# Side-chain choices for a nanobody against a bacterial DUF3837 protein

The target was a bacterial DUF3837 domain-containing protein, possibly just one domain of it: MAVQDDHMIRNIQDVGRLIAKLLLHEQQPNYKLPEKEADYTEADRLFATIMKLAEEGKINEAENELYMGMVEDDVDYLELALTFYLYLNDMDGDFLDDNGYSREEVLEGMKDLASDWGVTGLEAF

The starting binder was a nanobody (VHH): DVQLVESGGGLVQAGGSLRLSCAASGFTYSDGLMYWGRQAPGKGREWVSGIYLKSDRTNYASSVKGRFTISRDNAKNTLYLQMNNLKPEDTALYYCARRVAIDINTVKSYWGQGTQVTVSS

The two are predicted to dock like this:
Amino acid sequence: MAVQDDHMIRNIQDVGRLIAKLLLHEQQPNYKLPEKEADYTEADRLFATIMKLAEEGKINEAENELYMGMVEDDVDYLELALTFYLYLNDMDGDFLDDNGYSREEVLEGMKDLASDWGVTGLEAF
Amino acid sequence: DVQLVESGGGLVQAGGSLRLSCAASGFTYSDGLMYWGRQAPGKGREWVSGIYLKSDRTNYASSVKGRFTISRDNAKNTLYLQMNNLKPEDTALYYCARRVAIDINTVKSYWGQGTQVTVSS
Repeated sequence: MAVQDDHMIRNIQDVGRLIAKLLLHEQQPNYKLPEKEADYTEADRLFATIMKLAEEGKINEAENELYMGMVEDDVDYLELALTFYLYLNDMDGDFLDDNGYSREEVLEGMKDLASDWGVTGLEAF
Repeated sequence: DVQLVESGGGLVQAGGSLRLSCAASGFTYSDGLMYWGRQAPGKGREWVSGIYLKSDRTNYASSVKGRFTISRDNAKNTLYLQMNNLKPEDTALYYCARRVAIDINTVKSYWGQGTQVTVSS
């Protein structure tokens, strides 16, 4: 277990909580799918898609689908995106690296997402 | 008003190269996400490559990584996509797009009309 990685993991968690509090008025992001696929919204389908891609190690593809599927002004999409990045943060650093990604990219992705939604001042994280 | 105008598309043989340009106007070229997408006939839109203007962070679809390069010229407010080793699968309408916060918790997207790329086998 790398000490640098543990620090980054916590930093990403802190950024996620800050964004959820500022933009979602929640303690942390918590997007959940309905139990029945028949009840899925478009946001649910996007979330299911990106989570499946990430599980398969297609992390860059998952992130690209997120960017293409994001709906402006709909905070459900912000919440699913934050939940997705926090899911990536739960992955082993070796798994991320083996699949052409990195924990640094998780942090930068979250900061870029926040900037997309009007939050500034996260550069120090 | 925001305008995005693509150019540089055309017909090219497999293995060839093209450079796409997206001339941008109507906003400060300093923040937000600029990206290239593409849409083949009868298929959904596909992410190709993006760049965040403030951080300079780039990303690429796995299908184009190593062959395509996104770049920008801030003095000209222009986004570029250098496409090398083109394959018939790359045939699509390529469009430039911008995603940016216009207010806290309010995101806006802008799209160009696209430029056609056709790769013959």

The modelled site was mostly helical. It mixed acidic target residues (Glu63, Glu72, Asp112, Asp116) with nonpolar and aromatic ones (Leu23, Tyr67, Met68, Val75, Leu78, Trp117). Numbering runs sequentially along each chain and follows no antibody scheme. All structures and binding effects here were computed, and none was measured.

## Design 1: lysine in place of Arg57

The starting nanobody could not be placed reliably on the target, so Arg57, in its CDR2 loop, had no assignable partners. The prediction was that if lysine replaced it, the binder would bind worse.

The variant's placement was just as uncertain, leaving no contacts to explain the difference.

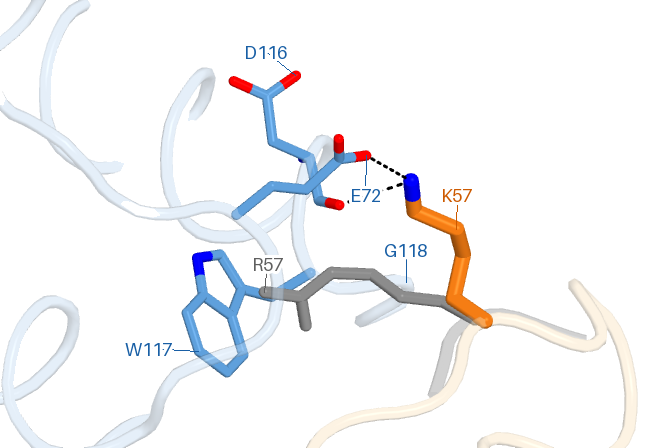
Lysine in place of binder Arg57, overlaid near target Glu72, Asp116 and Trp117, with the old side chain gray, the new one orange and target residues blue. The close-ups each come from a single predicted structure, whose polar contacts are dashed; a bond that most other predictions lack is treated as absent in the text.

## Design 2: glycine in place of Tyr52, isoleucine in place of Val107

Neither Tyr52 in CDR2 nor Val107 in CDR3 had defined contacts in the starting binder. Following their mutation to glycine and isoleucine respectively, predicted binding was reduced.

One mutation removed a ring and the other added a carbon, but without a trustworthy complex neither effect could be traced.

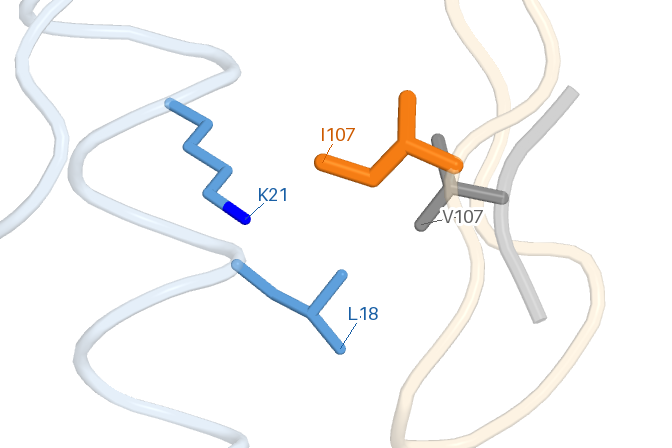
Isoleucine in place of binder Val107, overlaid near target Leu18 and Lys21.

## Design 3: methionine in place of both Tyr52 and Arg99

This design put flexible, nonpolar side chains at Tyr52 and CDR3's Arg99, whose partners in the starting binder were unknown. The two methionines made computed binding weaker.

The binding geometry stayed unresolved and offered no explanation.

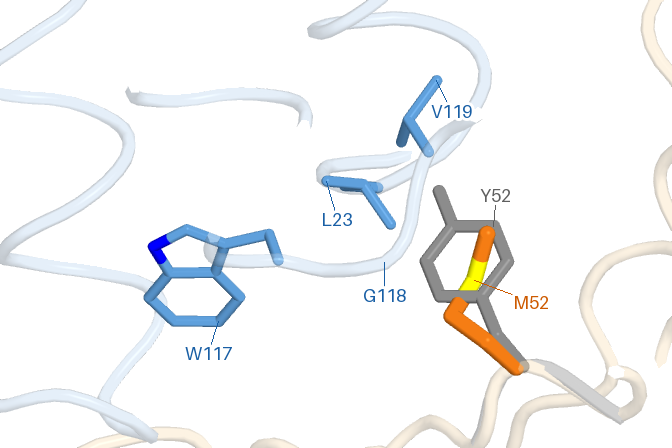
Methionine in place of binder Tyr52, overlaid near target Leu23, Trp117 and Val119.

## Design 4: methionine in place of Arg57, phenylalanine in place of Arg99

Here the starting binder traded two arginines, neither with established contacts, for methionine and phenylalanine. As for this pair, the binder ended up binding worse in the prediction.

Losing positive charge might hurt against an acidic target, though no dependable structure backed that inference. The start remained the best design so far.

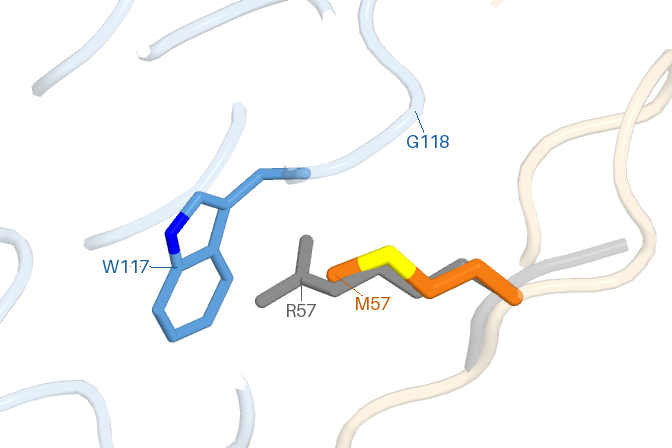
Methionine in place of binder Arg57, overlaid near target Trp117 and Gly118.

## Design 5: glycine in place of Asn105

Asn105 sat in the starting binder's CDR3, also without known partners. If glycine took its place, the calculation said, the binder would bind far better.

The nanobody now had a credible position, with the backbone of Gly105 hydrogen-bonded to the backbone of target Trp117. The surrounding target residues were hydrophobic, so asparagine's polar amide had probably been costly to bury there. This became the best design so far.

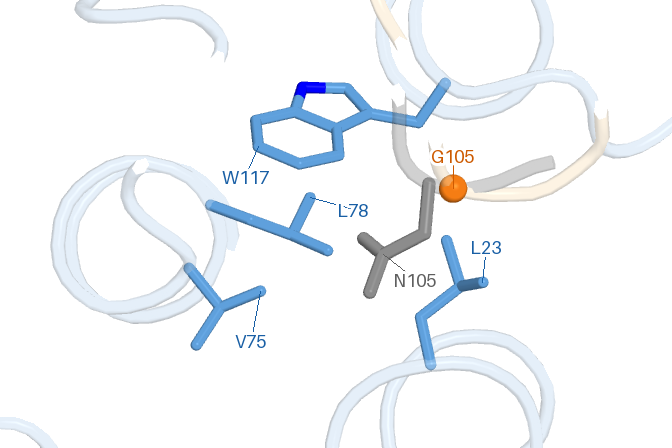
Glycine in place of binder Asn105, with target Leu23, Val75, Leu78 and Trp117.

## Design 6: phenylalanine in place of Tyr52, glutamate in place of Asp103

In the Gly105 binder, Tyr52 lay against target Asp112 and Asp116 and hydrogen-bonded to the latter, while Asp103 in CDR3 only grazed target Trp117 and Gly118. Following the mutations to phenylalanine and glutamate, modelled binding was enhanced.

Phe52 rested against target Tyr67 and Asp112, and Glu103 stayed peripheral. Elsewhere, binder Leu33 met target Tyr67, binder Lys54 formed a salt bridge with target Glu123, and binder Ser55 hydrogen-bonded to target Asp112. The binder's Arg45, Arg57 and Arg99 lost their respective contacts with target Met68, Glu108 and the Tyr67 backbone.

Dropping the hydroxyl may have let the ring settle beside an aromatic partner, but neither mutation was tested alone. Both were carried forward.

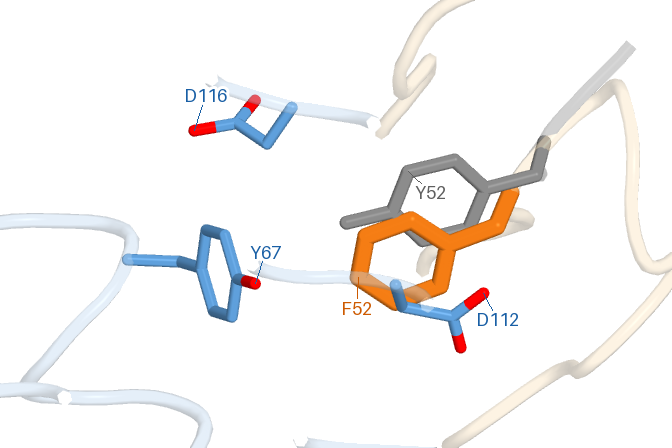
Phenylalanine in place of binder Tyr52, with target Tyr67, Asp112 and Asp116.

## Design 7: glycine in place of Lys54, methionine in place of Gly105

Binder Lys54, in CDR2, held the salt bridge to target Glu123, and Gly105 offered only its backbone bond to target Trp117. Glycine at 54 with methionine at 105 made predicted binding stronger.

Gly54 had no persistent contact. Met105 kept the backbone bond and nestled among target Leu23, Val75, Leu78 and Trp117. Covering that greasy patch plausibly outweighed the lost salt bridge, although the two effects were not separated. It also suggested that glycine's earlier advantage had come more from removing the amide than from being small. This became the best design so far.

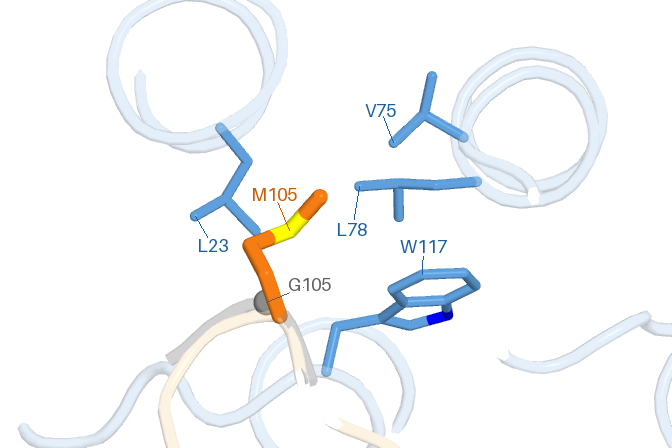
Methionine in place of binder Gly105, with target Leu23, Val75, Leu78 and Trp117.

## Design 8: lysine in place of Arg57, alongside Met105

Binder Arg57 now formed salt bridges with both Glu63 and Asp112 of the target. As for putting lysine there, the binder ended up with far worse predicted binding.

Lys57 kept the bridge to Glu63 and hydrogen-bonded to target Tyr101, but lost Asp112. Charge alone was apparently insufficient: arginine's broad guanidinium group can span two carboxylates more readily than lysine's single amine. Arg57 stayed.

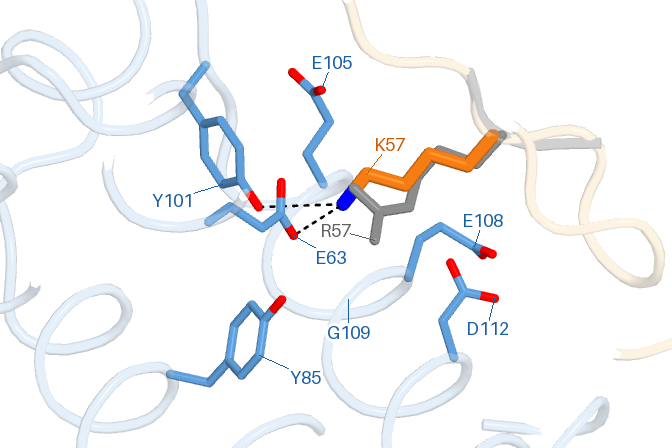
Lysine in place of binder Arg57, with target Glu63, Tyr101 and Asp112.

## Design 9: tyrosine in place of Ala101, arginine in place of Lys108

In the binder's CDR3, Ala101 sat against target Trp117 and Lys108 brushed target Glu72. If they became tyrosine and arginine, the binder was expected to bind worse.

Tyr101 contacted target Gly118 instead of Trp117, and Arg108 formed a salt bridge with target Asp73. Binder Tyr35, Asn59 and the Val107 backbone gained contacts with target Met68, Asn64 and Asp73, respectively. The ring may have been too bulky for alanine's spot, though the arginine could also have been responsible. Neither was kept.

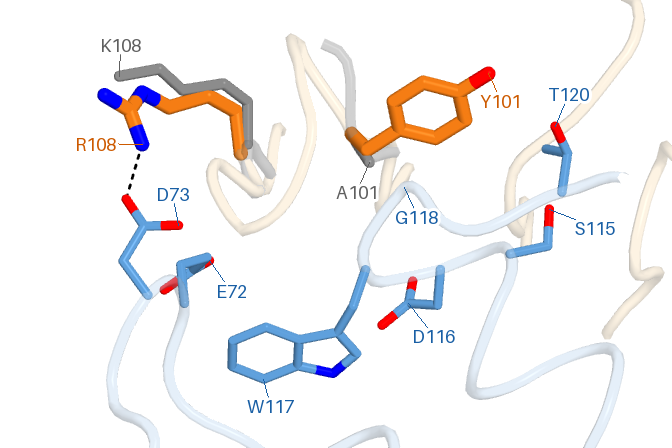
Tyrosine in place of binder Ala101 and arginine in place of Lys108, with target Glu72, Asp73, Trp117 and Gly118.

## Design 10: lysine in place of Phe52, histidine in place of Arg57

Binder Phe52 leaned on target Tyr67 and Asp112, while Arg57 bridged target Glu63 and Asp112. Following their replacement by lysine and histidine, computed binding was sharply reduced.

Lys52 touched only Asp112, and His57 lay against target Glu105 with neither salt bridge. Binder Ser55 also let go of target Asp112, as did binder Arg99 of target Asp116. New backbone hydrogen bonds from CDR3 to target Glu72 and Asp73 did not compensate. Losing the aromatic contact and the paired bridges together probably undermined CDR2's hold, and both mutations were dropped.

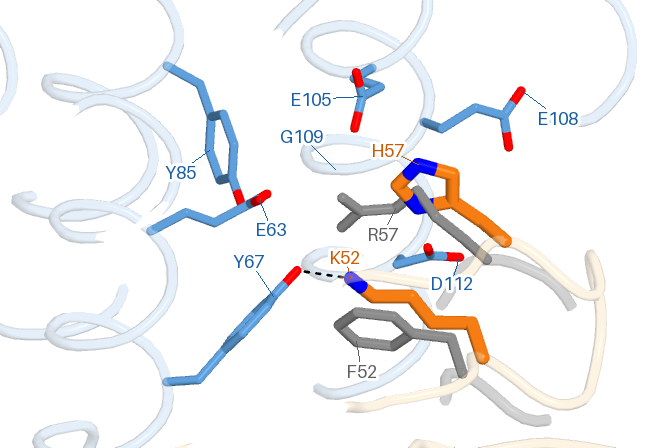
Lysine in place of binder Phe52 and histidine in place of Arg57, with target Glu63, Tyr67, Glu105 and Asp112.

## Design 11: asparagine in place of Glu103, arginine in place of Val107

Binder Glu103 skimmed target Trp117 and Gly118, whereas Val107 fitted against target Glu72 and Trp117. Asparagine and arginine at these positions made modelled binding much weaker.

The nanobody sat differently on the target, with Asn103 just reaching target Asn60 and Gly100 and Arg107 finding no stable partner. A long, charged side chain may not have suited valine's place beside Trp117, but the rearrangement made blame hard to assign. The best design so far was unchanged.

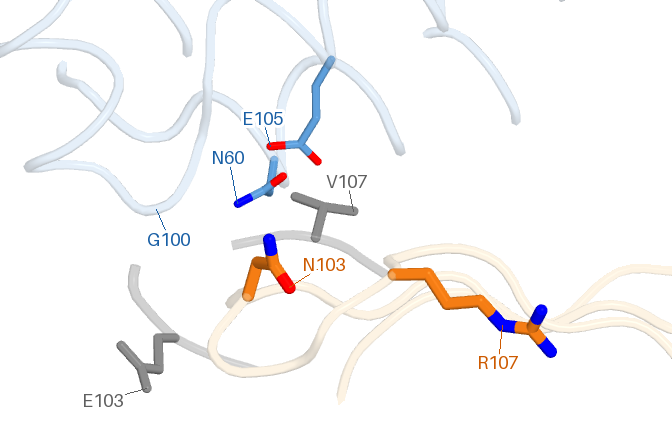
Asparagine in place of binder Glu103 and arginine in place of Val107, overlaid near target Asn60, Gly100 and Glu105.

## Design 12: glutamate in place of Arg57, isoleucine in place of Met105

Binder Arg57 paired with two target acids, and Met105 covered the hydrophobic patch around target Trp117. If glutamate and isoleucine replaced them, the prediction ran, the binder would bind far worse.

No reliable complex emerged. Glutamate would likely be repelled by target Glu63 and Asp112, and branched isoleucine might fit the patch less well than methionine, though its own effect remained unknown. Both were discarded.

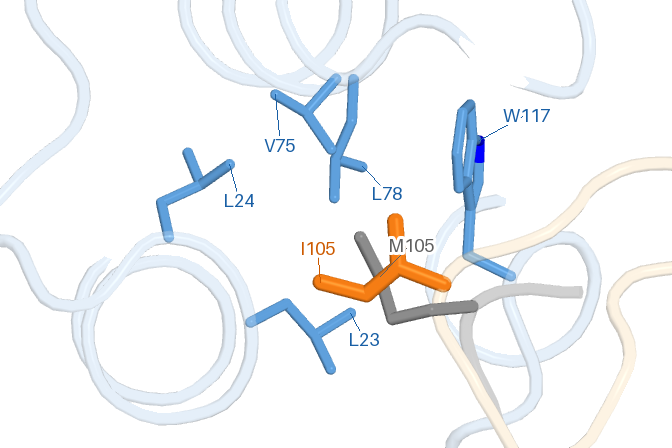
Isoleucine in place of binder Met105, overlaid near target Leu23, Val75, Leu78 and Trp117.

## Design 13: threonine in place of Ala101

The methyl group of binder Ala101 rested on target Trp117. As for threonine here, the binder ended up binding worse in the model.

Thr101 left Trp117, lay against target Asp116 and hydrogen-bonded to the backbone of target Ser115 and Asp116. Binder Tyr35 and Asn59 picked up target Met68 and Asn64. However, binder Trp47 lost its hydrogen bond to Asn64, and binder Arg99 no longer pressed against target Met70 and Asp116. The new polar bonds seemingly did not repay the disturbed packing, so alanine stayed.

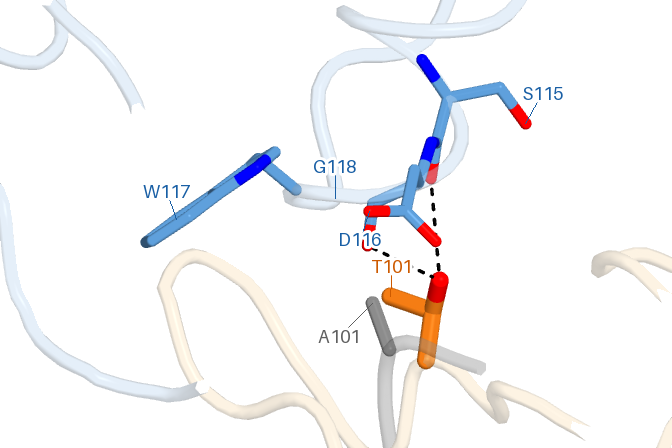
Threonine in place of binder Ala101, with target Ser115, Asp116 and Trp117.

## Design 14: isoleucine in place of Arg99, tryptophan in place of Met105

Binder Arg99 formed salt bridges with target Glu72 and Asp116, lay along Met70 and Asp116, and hydrogen-bonded to the Met70 backbone. Binder Met105 occupied the hydrophobic patch. Following their mutation to isoleucine and tryptophan, predicted binding was greatly reduced.

The nanobody's position became uncertain. Isoleucine could not supply arginine's polar interactions, and tryptophan may have been too large for the patch. Either could explain the result, and neither was kept.

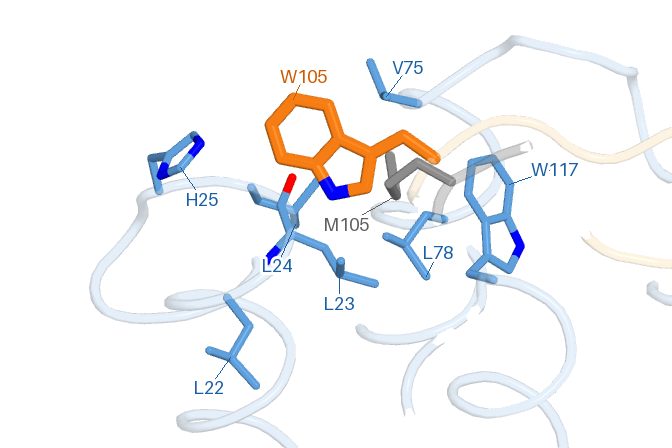
Tryptophan in place of binder Met105, with target Leu23, Val75, Leu78 and Trp117.

## Design 15: leucine in place of Lys108

Binder Lys108 made only glancing contact with target Glu72. Leucine in its place made expected binding essentially no different.

Leu108 touched Glu72 just as lightly, suggesting that the lysine's charge had contributed little. Lys108 was retained.

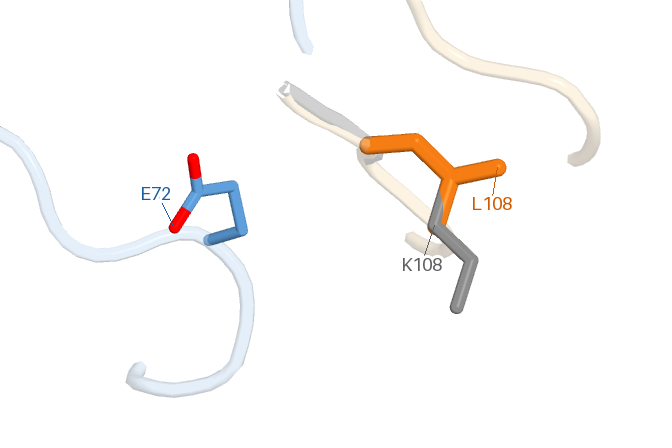
Leucine in place of binder Lys108, with target Glu72.

## The best design and what this target wants

Design 7 was the best overall, with a confidently modelled interface and far better predicted binding than the start. It carried phenylalanine in place of Tyr52, glycine in place of Lys54, glutamate in place of Asp103 and methionine in place of Asn105.

Its sequence was: DVQLVESGGGLVQAGGSLRLSCAASGFTYSDGLMYWGRQAPGKGREWVSGIFLGSDRTNYASSVKGRFTISRDNAKNTLYLQMNNLKPEDTALYYCARRVAIEIMTVKSYWGQGTQVTVSS

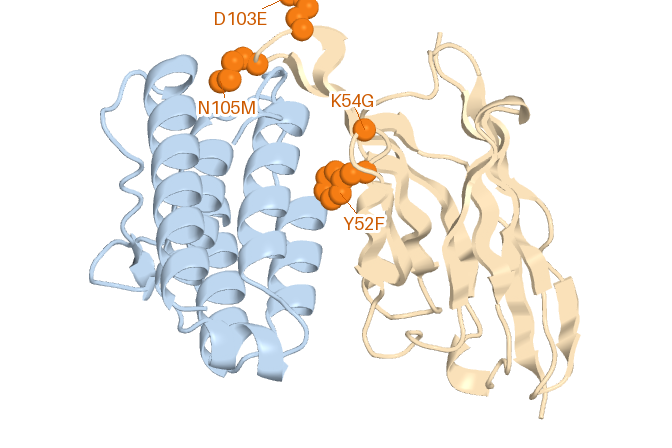
The whole final complex, with the target pale blue, the binder pale orange and side chains that differ from the start as orange spheres.

The predictions favored a nonpolar CDR3 surface around target Trp117. That meant a flexible methionine at binder position 105, reaching target Leu23, Val75 and Leu78 while its backbone bonded to Trp117, supported by a small alanine at 101 and a compact valine at 107.

For the target's acids, they favored arginines that each engaged two carboxylates: binder Arg57 with Glu63 and Asp112, and binder Arg99 with Glu72 and Asp116. The case was clearest at 57, where even lysine fell far short, whereas 99 was only ever changed alongside another position. Binder Phe52, Leu33 and framework Trp47 gathered around target Tyr67, and binder Ser55 and Ser109 added hydrogen bonds to target Asp112 and Glu72.

The predictions argued against replacing Arg57, putting asparagine at 105 or enlarging Ala101. Paired mutations also cast doubt on charged residues at 52 and 107 and on tryptophan at 105, while position 108 tolerated leucine. Extra hydrogen bonds and salt bridges brought no predicted gain when the central contacts were lost along the way.